# Substitutions in an antibody against SecB

The starting design is an antibody Fv modelled against strands and a helix of SecB, the protein-export chaperone from Porphyromonas. All structures and outcomes here are computed predictions, unverified by experiment.

Target: MAGQGKAATFTLKSYRFLQVSMDFEAQEGATLSVSFDPYGEYSKATGEYKLRLITRVSSEEKEFISTTLQVVFGFTEPIELSEIPDYFYPNCMAIVFPYVRSFLSTLSLQANVPPIILPIINFSDLQGLLKRNTKEVE

Starting design: VH: QVQLVQSGAEVKKPGASVKVSCKASGYNFLTYVINWVRQAPGQGLEWMGEILPLDGDAYYDEKFQGRVTMTRDTSISTAYMELSRLRSDDTAVYYCARTGLGSGMALAYWGQGTTVTVSS VL: DIQMTQSPSFLSASVGDRVTITCRASQSVSSFLAWYQQKPEKAPKRLIYKASTLSSGVPSRFSGSGSGTEFTLTISSLQPEDFATYYCQQQYKLPGTFGQGTKLEIK

Computed backbone of the complex, before any changes:
């Protein structure tokens, strides 16, 4: 039987959208692109990591839609910020991205405009940015 | 159109503080990071720090840690940079700049700059 | 901190010349590299972001290439308005460090 090593496992505790901005008239006929700005806060006292993922839909450097999704993850053990495994950073974004995709599809459909369907995203290139944007709180 | 308009030139004595303002217009102020960058006479660009107006979260270059404070007032779409305990080598033009539409878009829009002169 | 080193620091060239400016990072910055142009008494202007993407309104004679630790800015045929100082910047890790600059002057 395998021994129980120290594990930096984590769970999704909760999420909510904090901010939504939409201008559907501005997107008519435009070629759309999507971009992300991830931010993090970590509390060793609680073992909680709070991700805020800003998602933007734009064309020619003009933003049409933005959302801010806040997500709380919990580590099973309180660890130092420097001990958070590197795989956490891309994985936490990938875990919550379907919520952003579903939210935007629902909003565009309810607004009776061409549906916005976000592509599959590889978050590996954003892990450095999330790490840089993570601060310890408390 | 995106616009960043900074406060006017300042002359200060060593040991004083300066607070530079950066008023934003033409975009959603809350969700774009504002960077502060300075340039001493005849020198290159020096990154000082950044702030996200949504929650006021700021990060400072270690060189300025303890002397710089970056804040904002969301009701008037204005960011601020305050530098304390001024020295003659803080004489520079101070710029605010907004990031582009996401990761890796760099500093897309710049204020006109604020000249701060520190002399006795 | 990631150190950004530009070469050359100074470049003299004539209108119509092709010039190349190099920027090296002390560690990988992936493609999170930007180029700025600055004229005297003016704020910097973003030319290129994500190593190779041209900003809106920037002439096509400007191009960028590279990834990881080595990046280039190329001007294929210099125009009189291109004589300025050029800076690279990385925003992969904080602090978002700049290169020391390359002054491009008319010969």
């Amino acid at each position: 039987m395998a021994g129980q090593g120290k594990a930096a496992t984590f769970t999704l505790k909760s999420y909510r959208f904090l901010q939504v901005s939409m201008d559907f008239e501005a997107q008519e006929g435009a070629t759309l692109s999507v971009s992300f700005d991830p931010y993090g806060e970590y509390s060793k006292a609680t073992g909680e990591y709070k991700l805020r993922l800003i998602t933007r839909v734009s064309s020619e450097e003009k933003e049409f839609i933005s959302t801010t999704l806040q997500v709380v993850f919990g580590f099973t053990e309180p660890i130092e910020l420097s001990e958070i495994p590197d795989y956490f950073y891309p994985n936490c974004m990938a875990i919550v991205f379907p919520y952003v995709r579903s939210f935007l599809s629902t909003l565009s459909l309810q607004a009776n405009v061409p549906p916005i369907i976000l592509p599959i995203i590889n978050f590996s290139d954003l892990q450095g940015l999330l790490k840089r944007n993570t601060k310890e709180v408390e | 159109q995106v616009q960043l308009v900074q406060s006017g030139a300042e002359v200060k004595k060593p040991g004083a503080s300066v607070k530079v303002s950066c008023k934003a217009s033409g975009y959603n102020f809350l969700t774009y990071v504002i960077n502060w960058v300075r340039q001493a006479p005849g020198q290159g660009l020096e990154w000082m720090g950044e702030i996200l107006p949504l929650d006021g979260d700021a990060y400072y270059d270690e060189k300025f840690q303890g002397r710089v404070t970056m804040t904002r007032d969301t009701s008037i779409s204005t960011a601020y940079m305050e530098l304390s305990r001024l020295r003659s080598d803080d004489t520079a033009v101070y710029y605010c700049a907004r990031t582009g539409l996401g990761s890796g878009m760099a500093l897309a829009y710049w204020g006109q700059g604020t000249t701060v002169t520190v002399s006795s | 901190d990631i150190q950004m080193t530009q070469s050359p620091s100074f470049l003299s060239a004539s209108v119509g010349d092709r010039v190349t400016i190099t920027c090296r990072a002390s560690q990988s910055v992936s493609s999170f590299l930007a180029w700025y142009q600055q004229k005297p008494e003016k704020a910097p202007k973003r030319l290129i972001y994500k190593a190779s993407t041209l900003s809106s309104g920037v002439p096509s004679r400007f191009s960028g290439s590279g990834s990881g630790t080595e990046f280039t800015l190329t001007i294929s045929s210099l125009q009189p308005e291109d004589f300025a100082t050029y800076y690279c910047q990385q925003q992969y890790k904080l602090p978002g460090t700049f290169g020391q600059g390359t002054k491009l002057e008319i010969k």

HC and LC mark the binder's heavy and light chains, each numbered sequentially. On the strands, HC Thr31 and Tyr32 meet SecB Arg56, while HC Val33 and Leu52 rest against SecB Tyr39. On the helix, HC Glu50 and LC Leu94 engage SecB Arg132. This design is the first lead.

## Round 1

If the HC L52V variant were made, would it lose grip on SecB? Yes, its predicted grip loosens sharply.

Leucine in this CDR-H2 position lies against SecB Tyr39; with valine, the antibody has no reliable placement. The shorter side chain may fail to reach the ring.

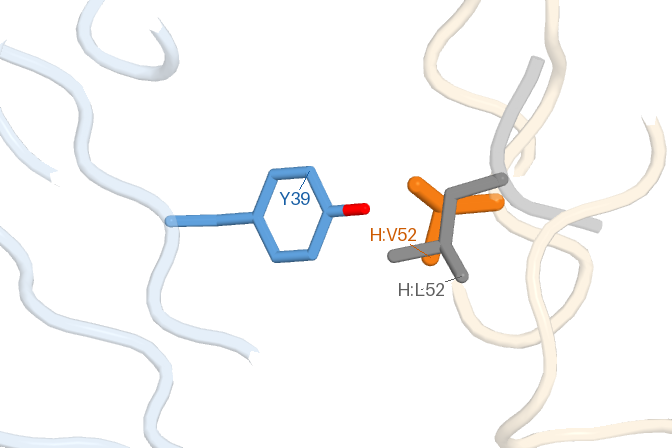
HC L52V beside SecB Tyr39, with the old side chain gray, the new one orange and the target blue. Each close-up shows one of several predicted models, with close polar atoms joined by dashes; only those that persist from model to model count as bonds in the text.

## Round 2

Up, down or flat: predicted binding after HC Y109K with LC Y92Q? Down.

HC Tyr109 grazes SecB Glu61, whereas lysine makes no lasting contact. LC Tyr92 covers SecB Gly128, whereas glutamine only brushes SecB Arg132. Losing a ring that lies flat against the helix may matter, but neither substitution is tested alone.

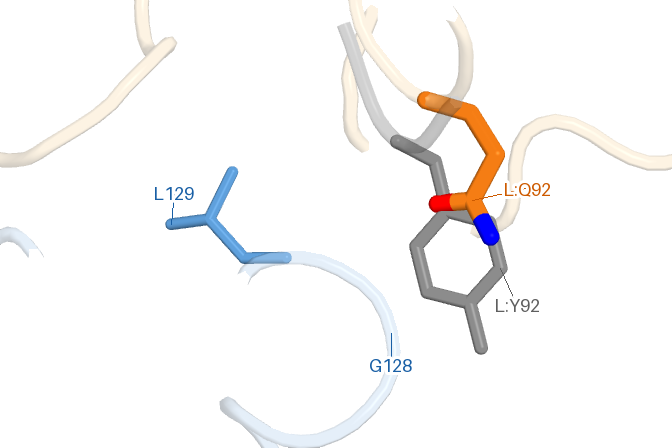
LC Y92Q beside SecB Gly128 and Leu129.

## Round 3

Is this binder improved by HC S103H? It appears not; predicted binding holds level.

Serine in CDR-H3 hydrogen-bonds to the backbone of SecB Phe36. Histidine gives that up, keeps contact with SecB Asp37 and Leu129, and reaches SecB Leu126. Extra packing plausibly offsets the lost bonds. The lead is unchanged.

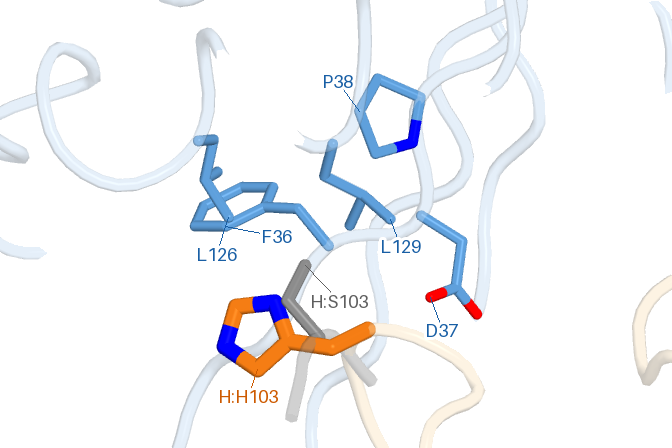
HC S103H among SecB Phe36, Asp37, Leu126 and Leu129.

## Round 4

In which direction does HC D55G shift affinity? Neither; computed affinity is about the same, and aspartate stays.

HC Asp55 forms a salt bridge with SecB Arg52 but sits near the negative SecB Glu41. Glycine removes both attraction and repulsion, which may cancel.

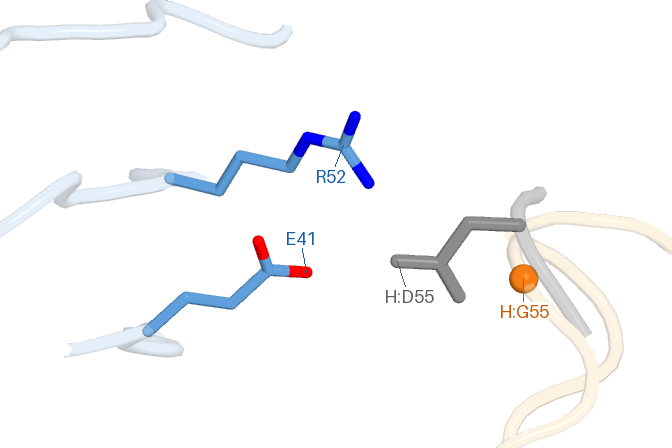
HC D55G beside SecB Glu41 and Arg52.

## Round 5

Would HC T31N with LC S55N bind better or worse than the current lead? Worse, the model predicts.

HC Thr31 nestles against SecB Ile54 and hydrogen-bonds to SecB Arg56, while LC Ser55 has no stable partner on the target. That casts suspicion on the HC substitution, though the variant's placement is too uncertain to confirm it.

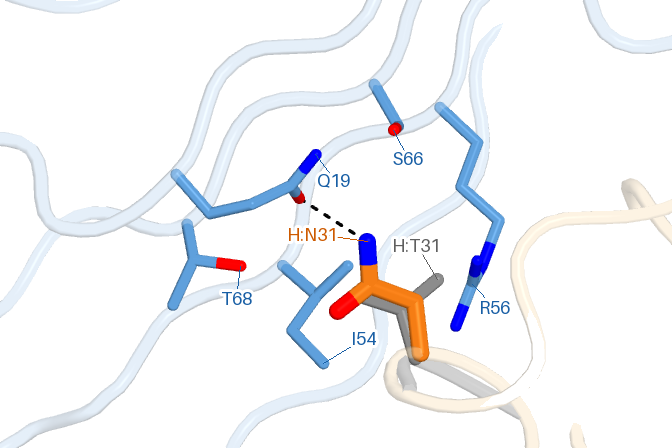
HC T31N near SecB Gln19, Ile54 and Arg56.

## Round 6

Does HC D55W raise binding? It doesn't; predicted binding is flat, and the substitution is dropped.

Tryptophan trades the salt bridge for packing against SecB Tyr39 and Arg52. Elsewhere, LC Arg46 loses its bridge to SecB Glu61. With both glycine and tryptophan tolerated, this position seems permissive.

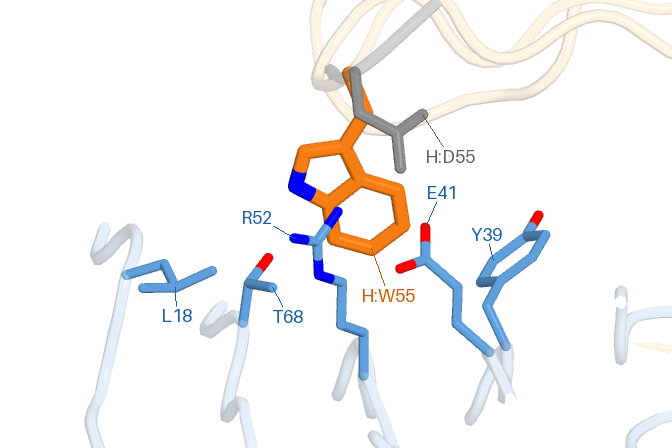
HC D55W near SecB Tyr39, Glu41 and Arg52.

## Round 7

If the HC T31H variant were made, would its hold on SecB loosen? Yes, greatly, in the prediction.

Threonine's fit against SecB Ile54 and Arg56 gives way to an ill-defined complex. A histidine ring is probably too bulky for a spot suited to a methyl and a hydroxyl.

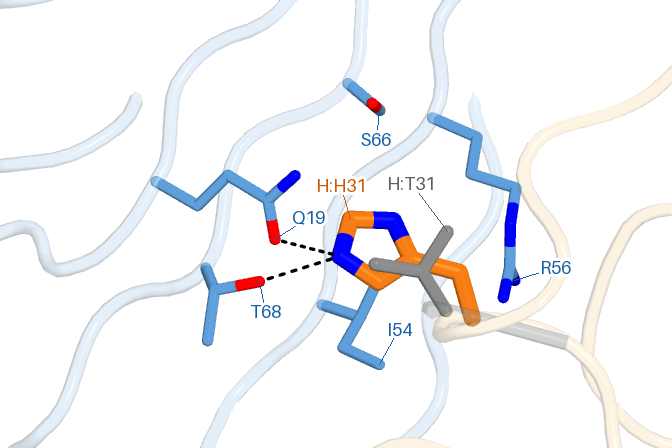
HC T31H near SecB Gln19, Ile54 and Arg56.

## Round 8

Up, down or flat: modelled binding after LC F32W? Flat, so phenylalanine stays.

Phenylalanine in CDR-L1 skims SecB Asp125, and the larger tryptophan leans on SecB Leu129. Meanwhile HC Thr31 loses a hydrogen bond to SecB Arg56, perhaps offsetting the added hydrophobic contact.

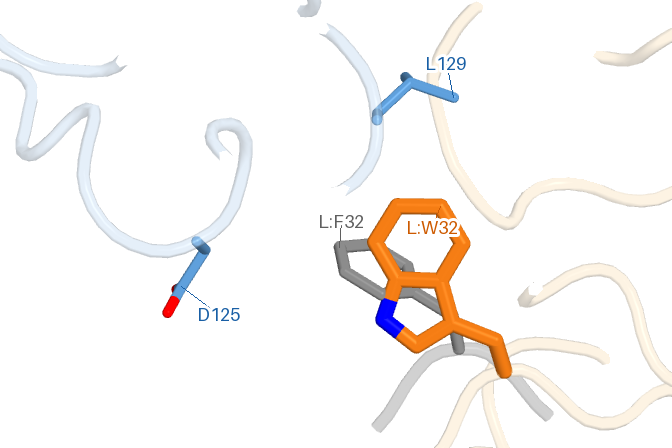
LC F32W beside SecB Asp125 and Leu129.

## Round 9

Is this binder improved by HC S103K? It appears not; predicted binding worsens severely.

Serine contacts SecB Phe36, Asp37 and Leu129, but the lysine variant cannot be placed with confidence. Since histidine fits, bulk alone is an unlikely cause; burying a charge beside the target's leucines is a likelier one.

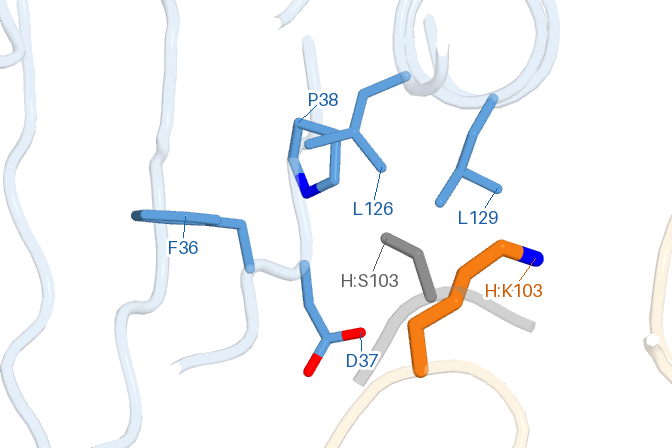
HC S103K among SecB Phe36, Asp37, Leu126 and Leu129.

## Round 10

In which direction do HC D57N and HC L101I together shift affinity? Upward; predicted affinity rises, and this becomes the current lead.

In CDR-H2, asparagine gives up aspartate's salt bridge to SecB Lys135 but still touches it, and replaces repulsion from SecB Glu41 with a hydrogen bond. In CDR-H3, isoleucine loses a backbone bond to SecB Ser35 but extends its packing to SecB Ser58 and Lys62. Either substitution, or both, could supply the gain.

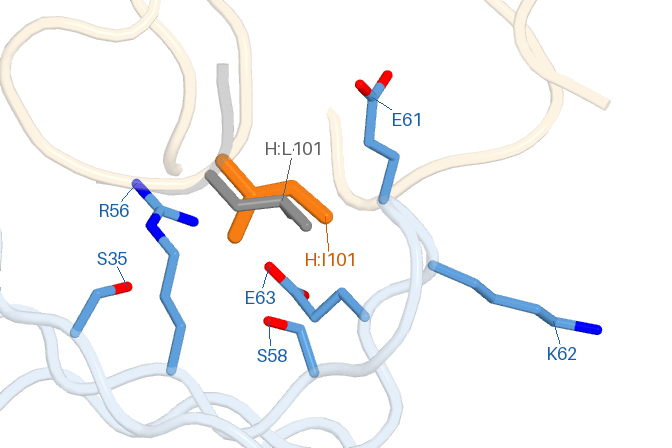
HC L101I near SecB Ser35, Arg56, Ser58, Glu61, Lys62 and Glu63.

## Round 11

Would HC T31M with LC L94D bind better or worse than the current lead? Far worse, by prediction.

No dependable complex emerges. Methionine lacks the hydroxyl that threonine offers SecB Arg56, and aspartate removes the leucine lying along SecB Arg132. Their separate effects are unknown.

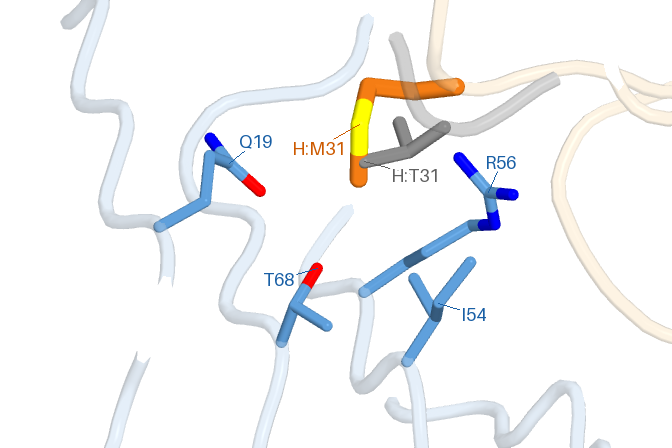
HC T31M near SecB Gln19, Ile54 and Arg56.

## Round 12

Does HC A108L raise binding? It does in the model, and it joins the current lead.

Alanine in CDR-H3 makes no consistent contact, while leucine reaches SecB Glu61 in a loop. That glutamate also gains a salt bridge from HC Arg98 and hydrogen bonds from HC Tyr109 and the HC Ile101 backbone. These seem to outweigh the losses, which include its bridge to LC Arg46.

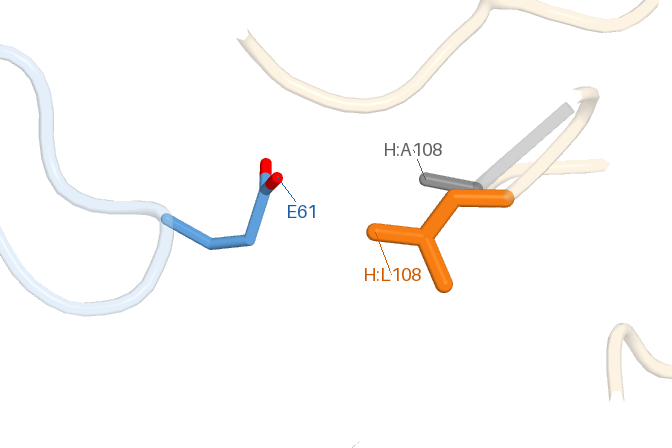
HC A108L beside SecB Glu61.

## Round 13

If HC D55Y and HC G100Y were made together, would the antibody lose grip? Yes, its expected grip is far weaker.

HC Asp55 pairs with SecB Arg52 and HC Gly100 just reaches SecB Glu61; the variant's contacts are uncertain. Because HC position 55 earlier accepts tryptophan, crowding at the glycine is the likelier, though unproven, cause.

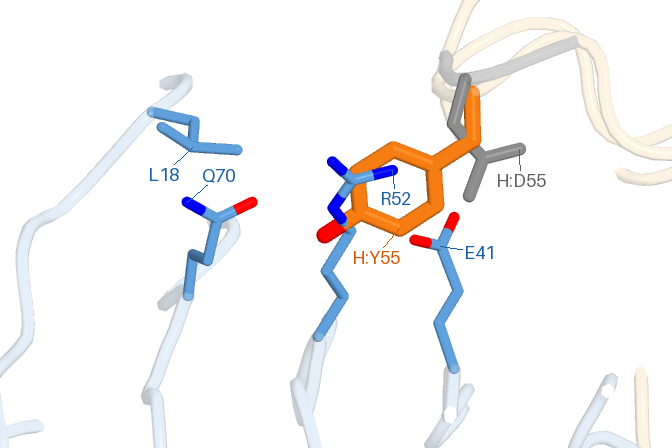
HC D55Y, overlaid on the earlier design's pose, near SecB Leu18, Glu41, Arg52 and Gln70.

## Round 14

Up, down or flat: computed binding after HC S103T? Flat, so serine stays.

In the current lead, serine only brushes SecB Leu129. Threonine, also small and polar, hydrogen-bonds to the SecB Phe36 backbone, without evident benefit.

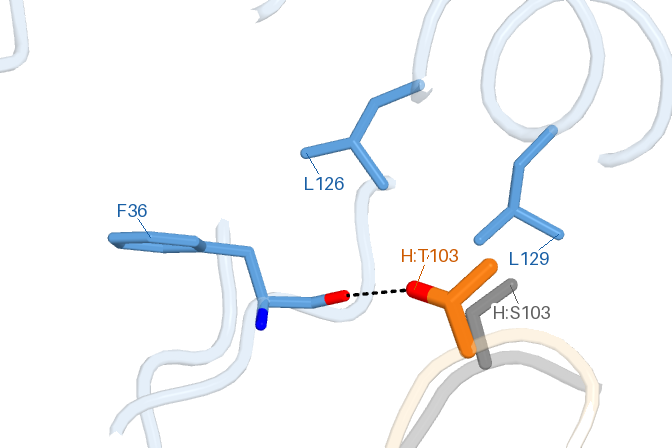
HC S103T among SecB Phe36, Leu126 and Leu129.

## Round 15

Is this binder improved by LC G96D? It appears so; predicted binding strengthens, and the substitution is kept.

Glycine in CDR-L3 offers the target no steady partner. Aspartate forms a salt bridge with SecB Arg132, whose broad positive group can serve both it and HC Glu50. HC Met105 also settles against SecB Leu129 and Arg132, while HC Ile101 leaves SecB Arg56.

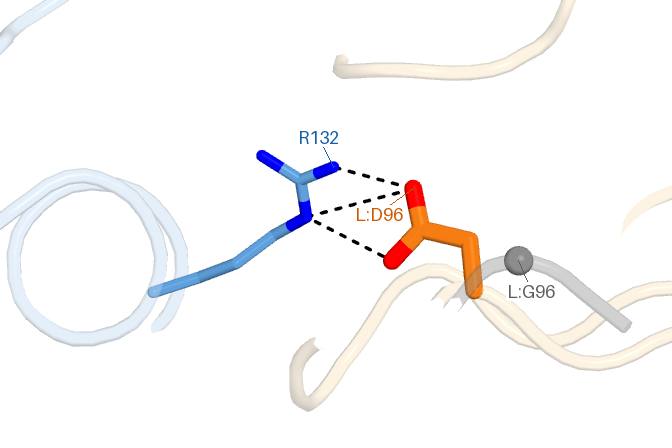
LC G96D beside SecB Arg132.

## Round 16

In which direction do HC Y32L and HC R98K shift affinity? Steeply downward, in the prediction, so the current lead stands.

Leucine still touches SecB Arg56 but loses tyrosine's hydrogen bonds to SecB Arg56 and Glu63. Lysine keeps arginine's charge yet scarcely reaches SecB Glu61, and the salt bridge goes. HC Met105 also leaves the target's helix. Both substitutions may contribute.

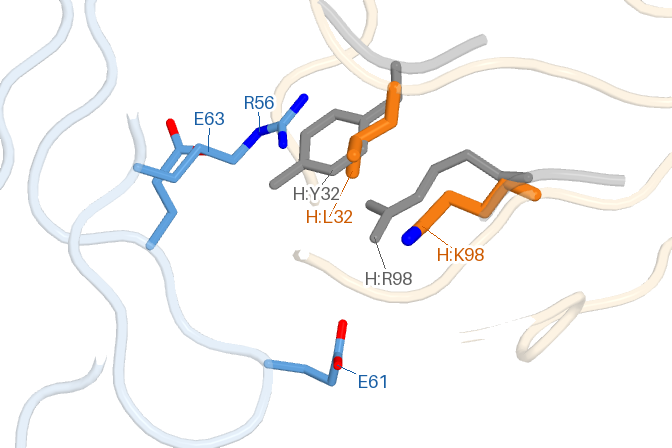
HC Y32L and HC R98K near SecB Arg56, Glu61 and Glu63.

## The best design

The lead from round 15 ranks highest. It carries HC D57N, L101I and A108L plus LC G96D, and is predicted to bind far better than the start, with a confidently modelled interface.

Final design: VH: QVQLVQSGAEVKKPGASVKVSCKASGYNFLTYVINWVRQAPGQGLEWMGEILPLDGNAYYDEKFQGRVTMTRDTSISTAYMELSRLRSDDTAVYYCARTGIGSGMALLYWGQGTTVTVSS VL: DIQMTQSPSFLSASVGDRVTITCRASQSVSSFLAWYQQKPEKAPKRLIYKASTLSSGVPSRFSGSGSGTEFTLTISSLQPEDFATYYCQQQYKLPDTFGQGTKLEIK

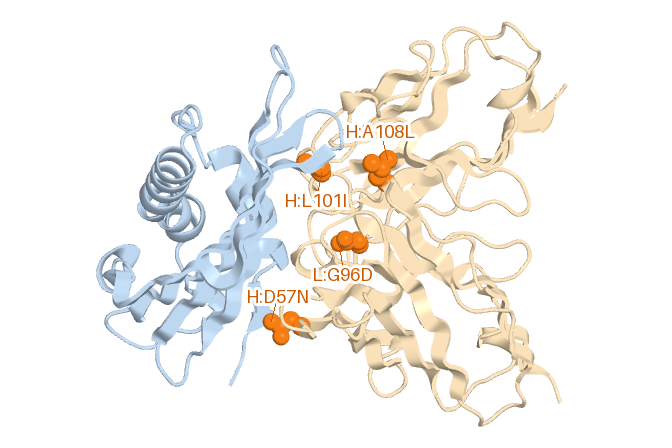
The final complex, with SecB pale blue, the binder pale orange and side chains that differ from the start as orange spheres.

## What does SecB want from a binder?

On the strands, the predictions favor compact HC Thr31 and aromatic HC Tyr32 hydrogen-bonding to SecB Arg56, and hydrophobic HC Leu52 reaching SecB Tyr39. Neutral HC Asn57 near SecB Glu41 and branched HC Ile101 are favored as a pair.

They also favor surrounding the target's charges with both packing and opposite charge: HC Leu108 and Arg98 at SecB Glu61, and HC Glu50, HC Met105, LC Leu94 and LC Asp96 at SecB Arg132.

HC position 55 and LC position 32 tolerate change without gain, as does HC position 103 with histidine or threonine. The predictions disfavor lysine at HC 103, a shorter side chain at HC 52 and larger ones at HC 31. Paired substitutions also suggest caution in enlarging HC Gly100 or replacing the interface tyrosines or HC Arg98.